The target is a YozE SAM-like domain-containing protein.

Target sequence: MTENTHPIEDHAKALADDNRFCEWLDAIDALDSGWPHSHYTARRWIEDQCDVESLGRLATDPVAAASLHQIARRFAVWDKNQELDL

Starting binder, a 70-residue minibinder: SAGEERRRFLRWGKRLAPRVVARARRRGYSSELAADVNERYARQIRRLWRQGVDDDRIVDLAVDAIRRNA

In silico complex, binder last:
């Protein structure tokens, strides 16, 4: 039985766990060090971009939730363009 | 150029990081700790890589850093 969480928090966790999302973050040089993103650093990046201390705050902060939706859209566009780039 | 070196380091890191994490996990450290420490020490790891230090030696040093920060 899954924990009782808000769908937007589940979405953010799924992004952080998605290897393709980590590849996107690597492609945009999101870490200053140049080291490859892990699921841990991807989660930290989402939290920093949304200005939240934890992904649970997304369920109760509509500005943070809007930021997550924008992140998801940007990733989806990048991911789509990888398939169409000839 | 700086951009090309950064991309080479990223590709190399994608090969090296799983080796560091696997060894760290065999020693009982979490993947989260290993990821955090690797990121914090990334500049030192990059310097060793630039100097041509053997990959196995860099893995040893990275795992030792994880141990020291556990």
């Amino acid at each position: 039985m899954t924990e009782n969480t808000h769908p937007i928090e589940d979405h953010a966790k799924a992004l952080a766990d998605d290897n393709r999302f980590c590849e996107w973050l690597d492609a945009i040089d999101a870490l200053d060090s140049g080291w490859p993103h892990s699921h841990y650093t991807a989660r930290r990046w989402i939290e920093d971009q949304c200005d939240v201390e934890s992904l649970g705050r997304l369920a109760t902060d509509p500005v943070a939730a809007a930021s997550l939706h924008q992140i998801a859209r940007r990733f989806a566009v990048w991911d789509k363009n990888q398939e169409l780039d000839l | 150029s700086a951009g090309e070196e950064r991309r080479r380091f990223l590709r190399w890191g994608k090969r090296l990081a799983p080796r560091v994490v696997a060894r760290a996990r065999r020693r009982g450290y979490s993947s989260e700790l290993a990821a955090d420490v690797n990121e914090r020490y990334a500049r030192q790891i990059r310097r060793l890589w630039r100097q041509g230090v053997d990959d196995d030696r860099i893995v040893d040093l990275a795992v030792d850093a994880i141990r020291r920060n556990a």

All structures and binding outcomes here come from computed models of the complex, and none is measured.

## Trial 1: A35D and N38M

With the binder mutations A35D and N38M, predicted affinity for the target increases. On helix 2, A35 rests against target Y40, whereas D35 hydrogen-bonds to target S38. M38 keeps the contact that N38 makes with target W35, and its nonpolar side chain plausibly suits the indole ring better. Either mutation could supply the gain, and both enter the running best.

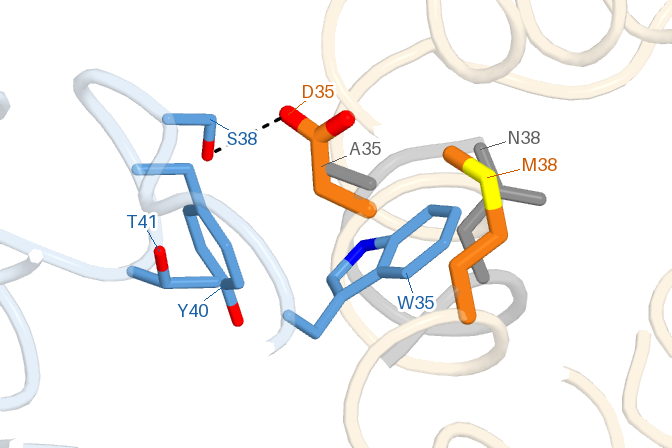
A35D and N38M near target W35, S38, Y40 and T41, with old side chains in gray, new ones in orange and target residues in blue. Dashes in these pictures mark polar contacts in a single prediction; some don't hold up in repeat predictions, and the text doesn't count them.

## Trial 2: F9I and D36S

The computed binding outlook for F9I with D36S is strongly negative. In the running best, F9 on helix 1 lies against target G34 and W35, while D36 on helix 2 only grazes target Y40. The variant cannot be placed reliably on the target. Losing an aromatic ring beside the tryptophan is a plausible cause, though the mutations are not tested separately. Neither is kept.

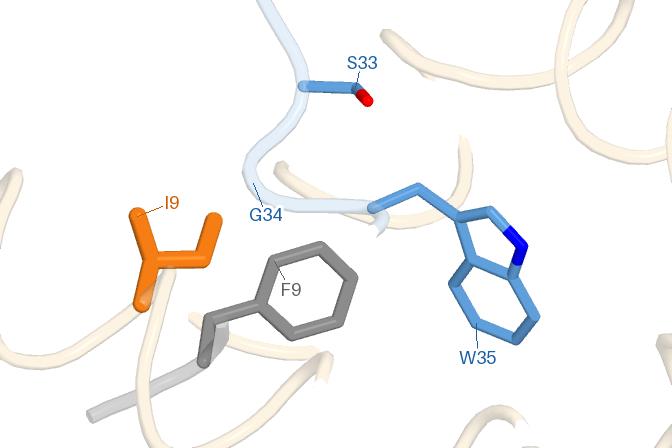
F9I beside target S33, G34 and W35.

## Trial 3: D35A and M38H

Modelling estimates that D35A with M38H greatly diminishes binding, so the pair is discarded. No dependable complex emerges. Alanine cannot make the hydrogen bond from binder D35 to target S38, and histidine is more polar and rigid than the methionine lying against target W35. The variant differs from the starting design only at position 38, which suggests that histidine fits poorly there.

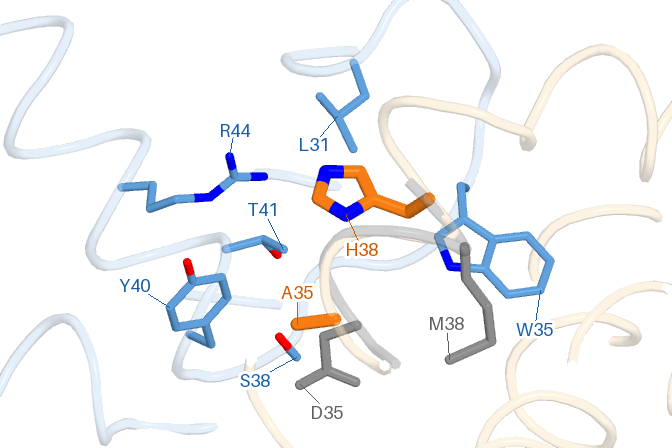
D35A and M38H, laid onto the earlier design's pose, near target W35, S38 and Y40.

## Trial 4: R6K, D35H and M38L

The R6K, D35H and M38L variant is one to drop, with far weaker predicted binding. In the running best, R6 on helix 1 forms a salt bridge with target D29 and hydrogen-bonds to the backbone of target L31 and D32. Lysine keeps the charge but lacks arginine's broad hydrogen-bonding head. The binder's partners for target S38 and W35 change at the same time, and with the variant's placement uncertain, no single mutation can be blamed.

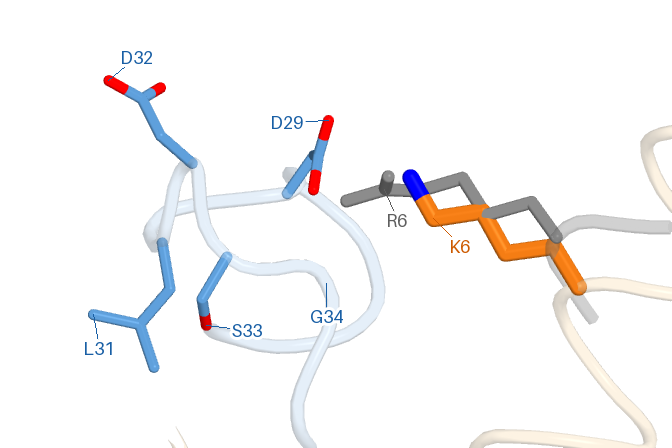
R6K beside target D29, L31 and D32.

## Trial 5: R6F, F9Y and K14R

Together, R6F, F9Y and K14R mark a large predicted regression from the running best and are set aside. All lie on helix 1. Phenylalanine cannot reproduce the polar bonds of binder R6, Y9 adds a hydroxyl where F9 meets target G34 and W35, and R14 preserves the charge that pairs with target D26. The first change is chemically the harshest, but there is no trustworthy complex in which to check its effect.

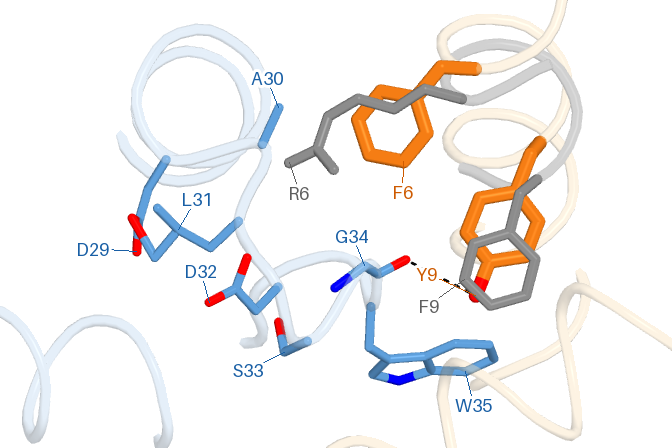
R6F and F9Y along the target stretch from D29 to W35.

## Trial 6: L10I and A42L

With L10I and A42L, affinity is expected to fall sharply, so the running best stands. Binder L10 on helix 1 touches target D26 and P36, and binder A42 on helix 2 touches target W35. The variant finds no convincing binding position. Isoleucine branches closer to the backbone than leucine, and leucine is much larger than alanine, so either mutation may spoil a close fit.

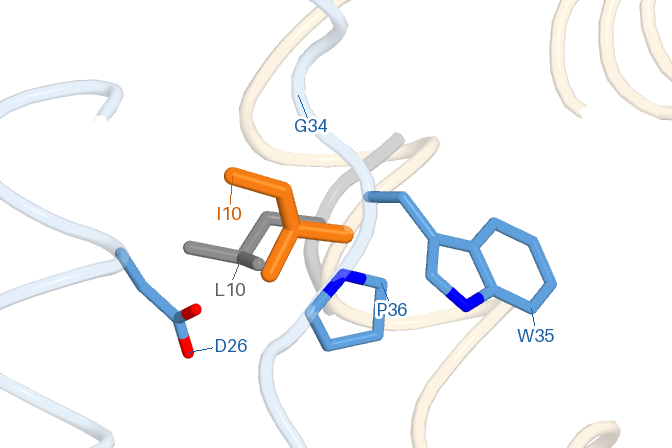
L10I near target D26, G34, W35 and P36.

## Trial 7: G13A and M38L

For G13A with M38L, the predicted binding outlook is negative. On helix 1, G13 only brushes target W35 and P36, and A13 makes fuller contact with both. Binder L38 still meets target W35. Elsewhere, packing is lost between binder R6, F9 and E39 and target D29, G34 and T41, respectively. The added methyl group may nudge the target loop away, improving one contact at the expense of others. Neither mutation is kept.

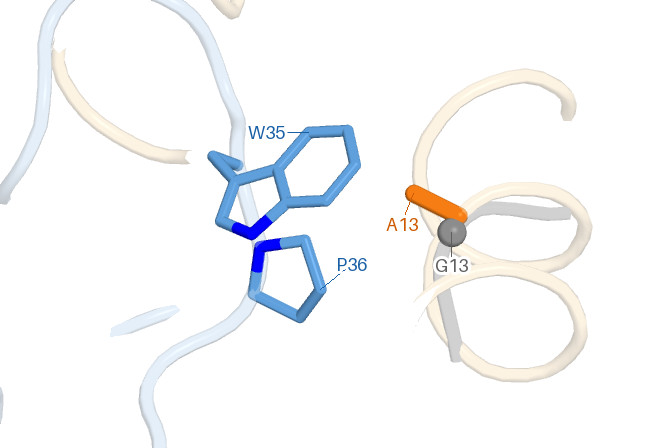
G13A beside target W35 and P36.

## Trial 8: E32L and D35E

By the model's estimate, E32L with D35E weakens binding severely, and both are dropped. In the running best, E32 on helix 2 lies against target Y40, and D35 bonds to target S38. Leucine removes a charge, while glutamate carries its charge one carbon farther out than aspartate. Both polarity and reach may matter here, but the variant's placement is too uncertain to tell.

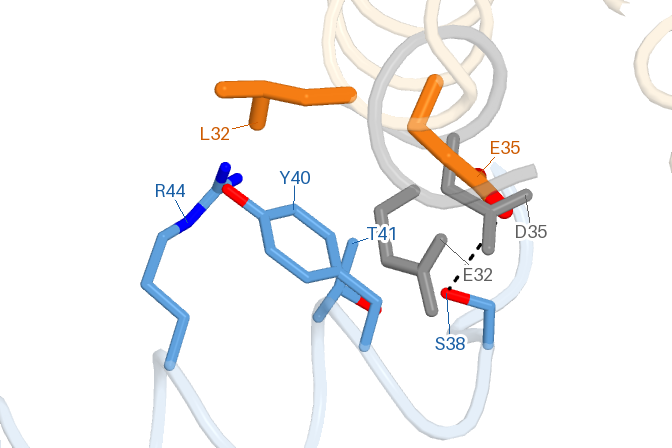
D35E and E32L near target S38, Y40, T41 and R44.

## Trial 9: R6K and K14R

The R6K and K14R variant is dropped, as it is predicted to bind less well. Binder R14 retains the salt bridge to target D26 and the contact with target P36. Binder K6 still pairs with target D29 but loses the backbone hydrogen bonds to target L31 and D32, and binder R46 lets go of target S33. These losses suggest that conserving charge does not always preserve the hold on this loop.

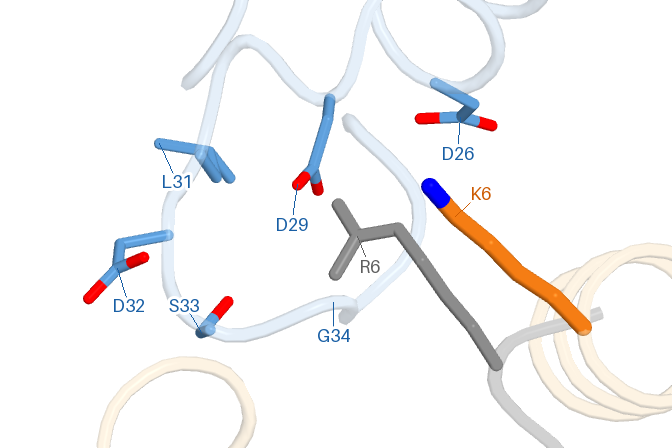
R6K near target D29, L31, D32 and S33.

## Trial 10: R6K, M38L and A42G

R6K, M38L and A42G bring essentially no predicted change from the running best, which stays in place. This time binder K6 hydrogen-bonds to the backbone of target L31 and touches target G34. Binder L38 stays against target W35, while G42 scarcely reaches it. Binder A17 gains contact with target W35, and binder R43 with target S33. Since the earlier variants containing R6K or M38L fare worse, glycine may be compensating by letting the loop settle closer.

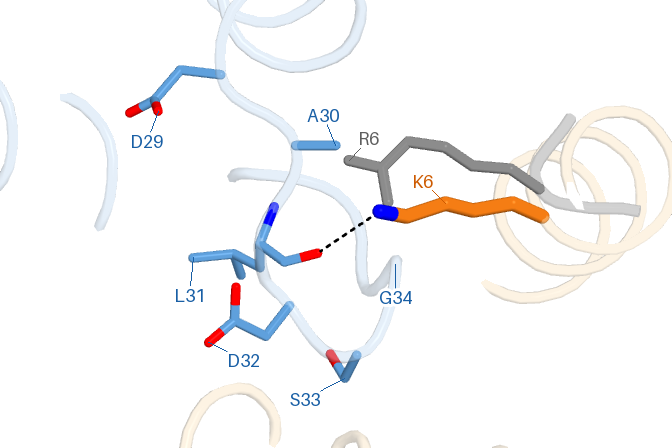
R6K beside the target stretch from D29 to G34.

## Trial 11: K14R, E39D and Q44D

With K14R, E39D and Q44D, affinity is predicted to rise. Binder R14 keeps the salt bridge to target D26 and the contact with target P36, and also reaches target E23. On helix 2, E39 lies against target L31 and T41, whereas the shorter D39 hydrogen-bonds to target S33, arguably a better use of a carboxylate. Binder position 44 has no stable target contact before or after.

Binder W12 now meets target W35, although binder R6 loses its salt bridge to target D29 and binder F9 its contact with target G34. The credit cannot be divided, and all three mutations join the running best.

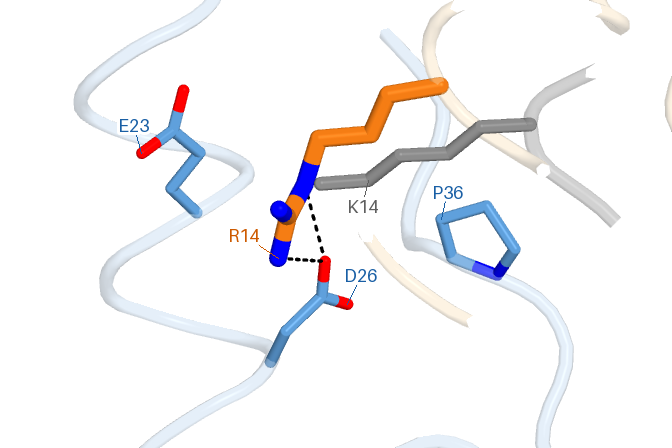
K14R beside target E23, D26 and P36.

## Trial 12: R47A and V63M

The modelled binding outlook for R47A with V63M is positive, and both are carried forward. Neither binder position 47 on helix 2 nor position 63 on helix 3 makes lasting contact with the target, before or after mutation. The contacts do not explain this gain.

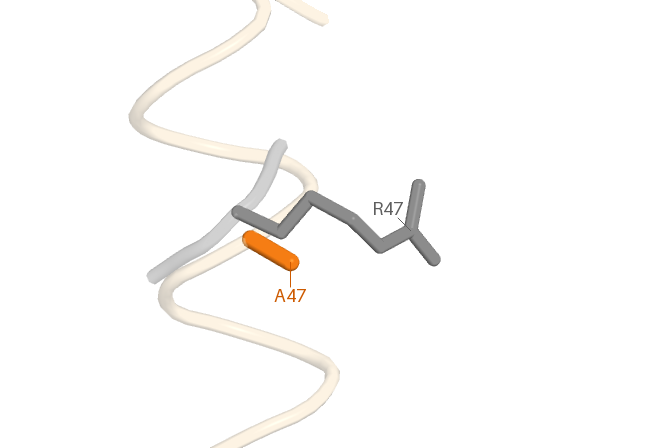
R47A, with no target residue close enough to be drawn.

## Trial 13: E32M and A42S

The model estimates that E32M with A42S greatly reduces binding, so neither is retained. Binder M32 still lies against target Y40 but loses the hydrogen bond that E32 makes to it in the running best. Binder S42 adds a hydrogen bond to the backbone of target S33, and binder D35 regains one to target S38. New hydrogen bonds are thus no guarantee of improvement. The cost may lie in losing the glutamate or in pressing a hydroxyl against target W35, though the contacts hardly account for its size.

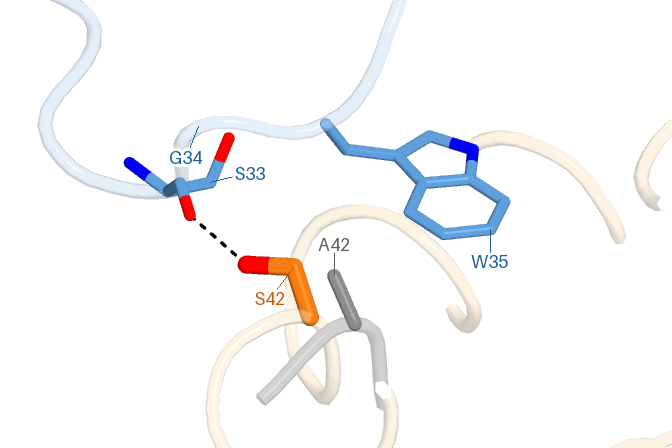
A42S beside target S33, G34 and W35.

## Trial 14: D36I and A42G

The D36I and A42G variant is a keeper, predicted to bind better, and becomes the running best. Binder D36 has no persistent target contact, whereas I36 sets a hydrophobic side chain against target Y40. G42 gives up most of alanine's contact with target S33 and W35, yet its neighbours gain: binder D39 adds a backbone hydrogen bond to target S33, and binder R43 touches the same serine. Binder D35 also meets target Y40. As in trial 10, glycine may make room for the loop, although its effect is not isolated.

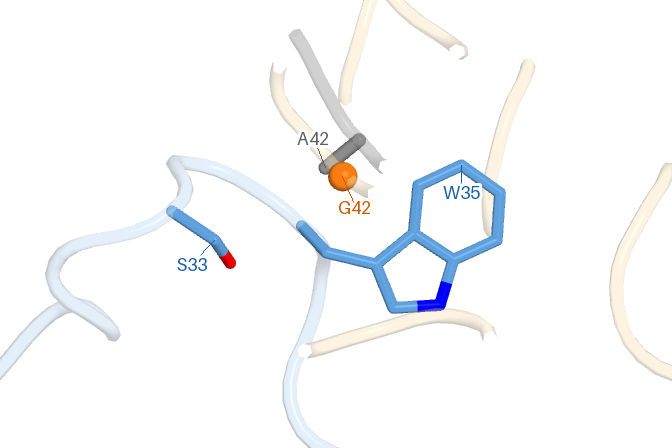
A42G beside target S33 and W35.

## Trial 15: A17K and G42K

A17K with G42K is a steep predicted step back from the running best and is rejected. On helix 1, A17 only skims target W35, while K17 contacts target W35 and P36 and bonds to the backbone of target H37. Binder K42 lies against target S33 and W35. However, binder D39 loses its hydrogen bonds to target S33, and binder I36 leaves target Y40. The long lysines may prop the surfaces apart.

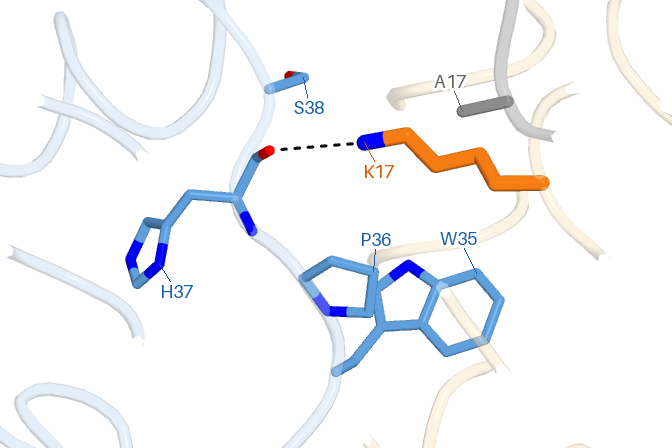
A17K near target W35, P36, H37 and S38.

## Trial 16: E32I and R43E

Given E32I and R43E, affinity is expected to decrease, and the running best is unchanged. Binder I32 maintains contact with target Y40. On helix 2, E43 still touches target S33 but cannot donate arginine's hydrogen bond to the backbone of target D32. It also brings a negative charge toward an acidic loop. That is a reasonable explanation, although E32I may contribute.

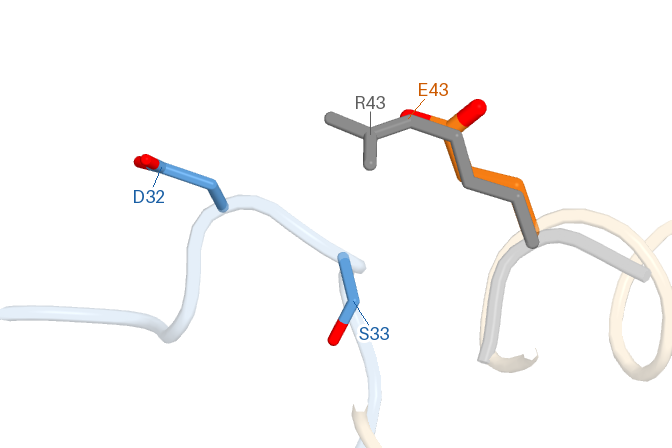
R43E beside target D32 and S33.

## Trial 17: R14K, D39E and G42A

The predicted binding outlook for R14K, D39E and G42A is very poor, and none is kept. Each restores a starting residue. Binder K14 no longer reaches target E23, E39 trades the hydrogen bonds to target S33 for contact with target L31 and T41, and A42 again meets target W35. Binder R43 also loses its hold on target D32 and S33. The salt bridge from binder R6 to target D29 returns without rescuing the variant, suggesting that it matters less than the contacts surrendered.

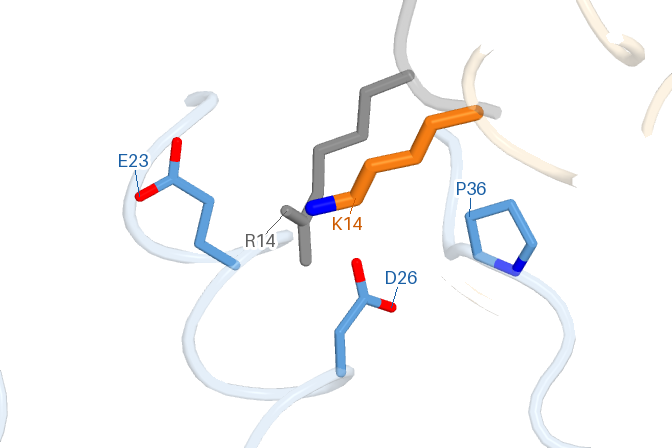
R14K beside target E23, D26 and P36.

## The overall best design

The design from trial 14 is the overall best, with far better predicted binding than the start and a confidently modelled interface. It carries K14R, A35D, D36I, N38M, E39D, A42G, Q44D, R47A and V63M.

Final sequence: SAGEERRRFLRWGRRLAPRVVARARRRGYSSELADIVMDRYGRDIRALWRQGVDDDRIVDLAMDAIRRNA

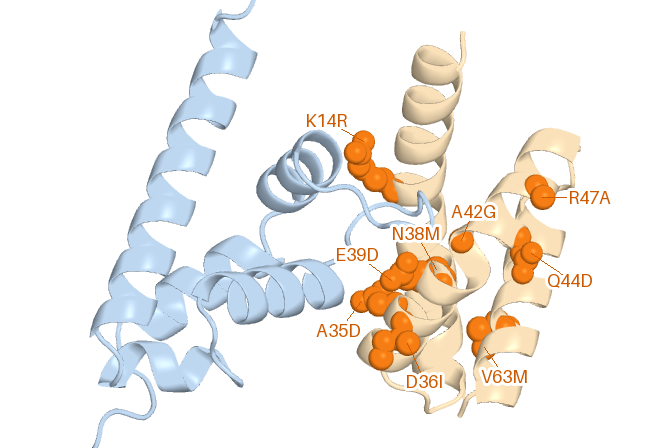
The whole final complex, with the target in pale blue, the binder in pale orange and side chains that differ from the start as orange spheres.

## What this target wants from a binder

The predictions favor a nonpolar cradle for target W35, built from binder F9, W12, M38 and I45, with L10 against target P36. Beside it, they favor arginine at binder position 14, pairing with target D26 and reaching target E23. Binder R6 remains a hydrogen-bond donor, to the backbone of target D26 in the final complex.

Along target D32 and S33, the favored binder combination is a short acidic side chain at 39, glycine at 42 and arginine at 43. Around target S38 and Y40, it is glutamate at 32, aspartate at 35 and hydrophobic isoleucine at 36.

The predictions disfavor binder variants that add bulk at 13, 17 or 42, replace F9, L10, E32 or D35, put histidine at 38, or reverse the charge at 43, and no variant replacing R6 improves on the running best. Because the mutations come in groups, these preferences are firmer for the combinations than for any single residue.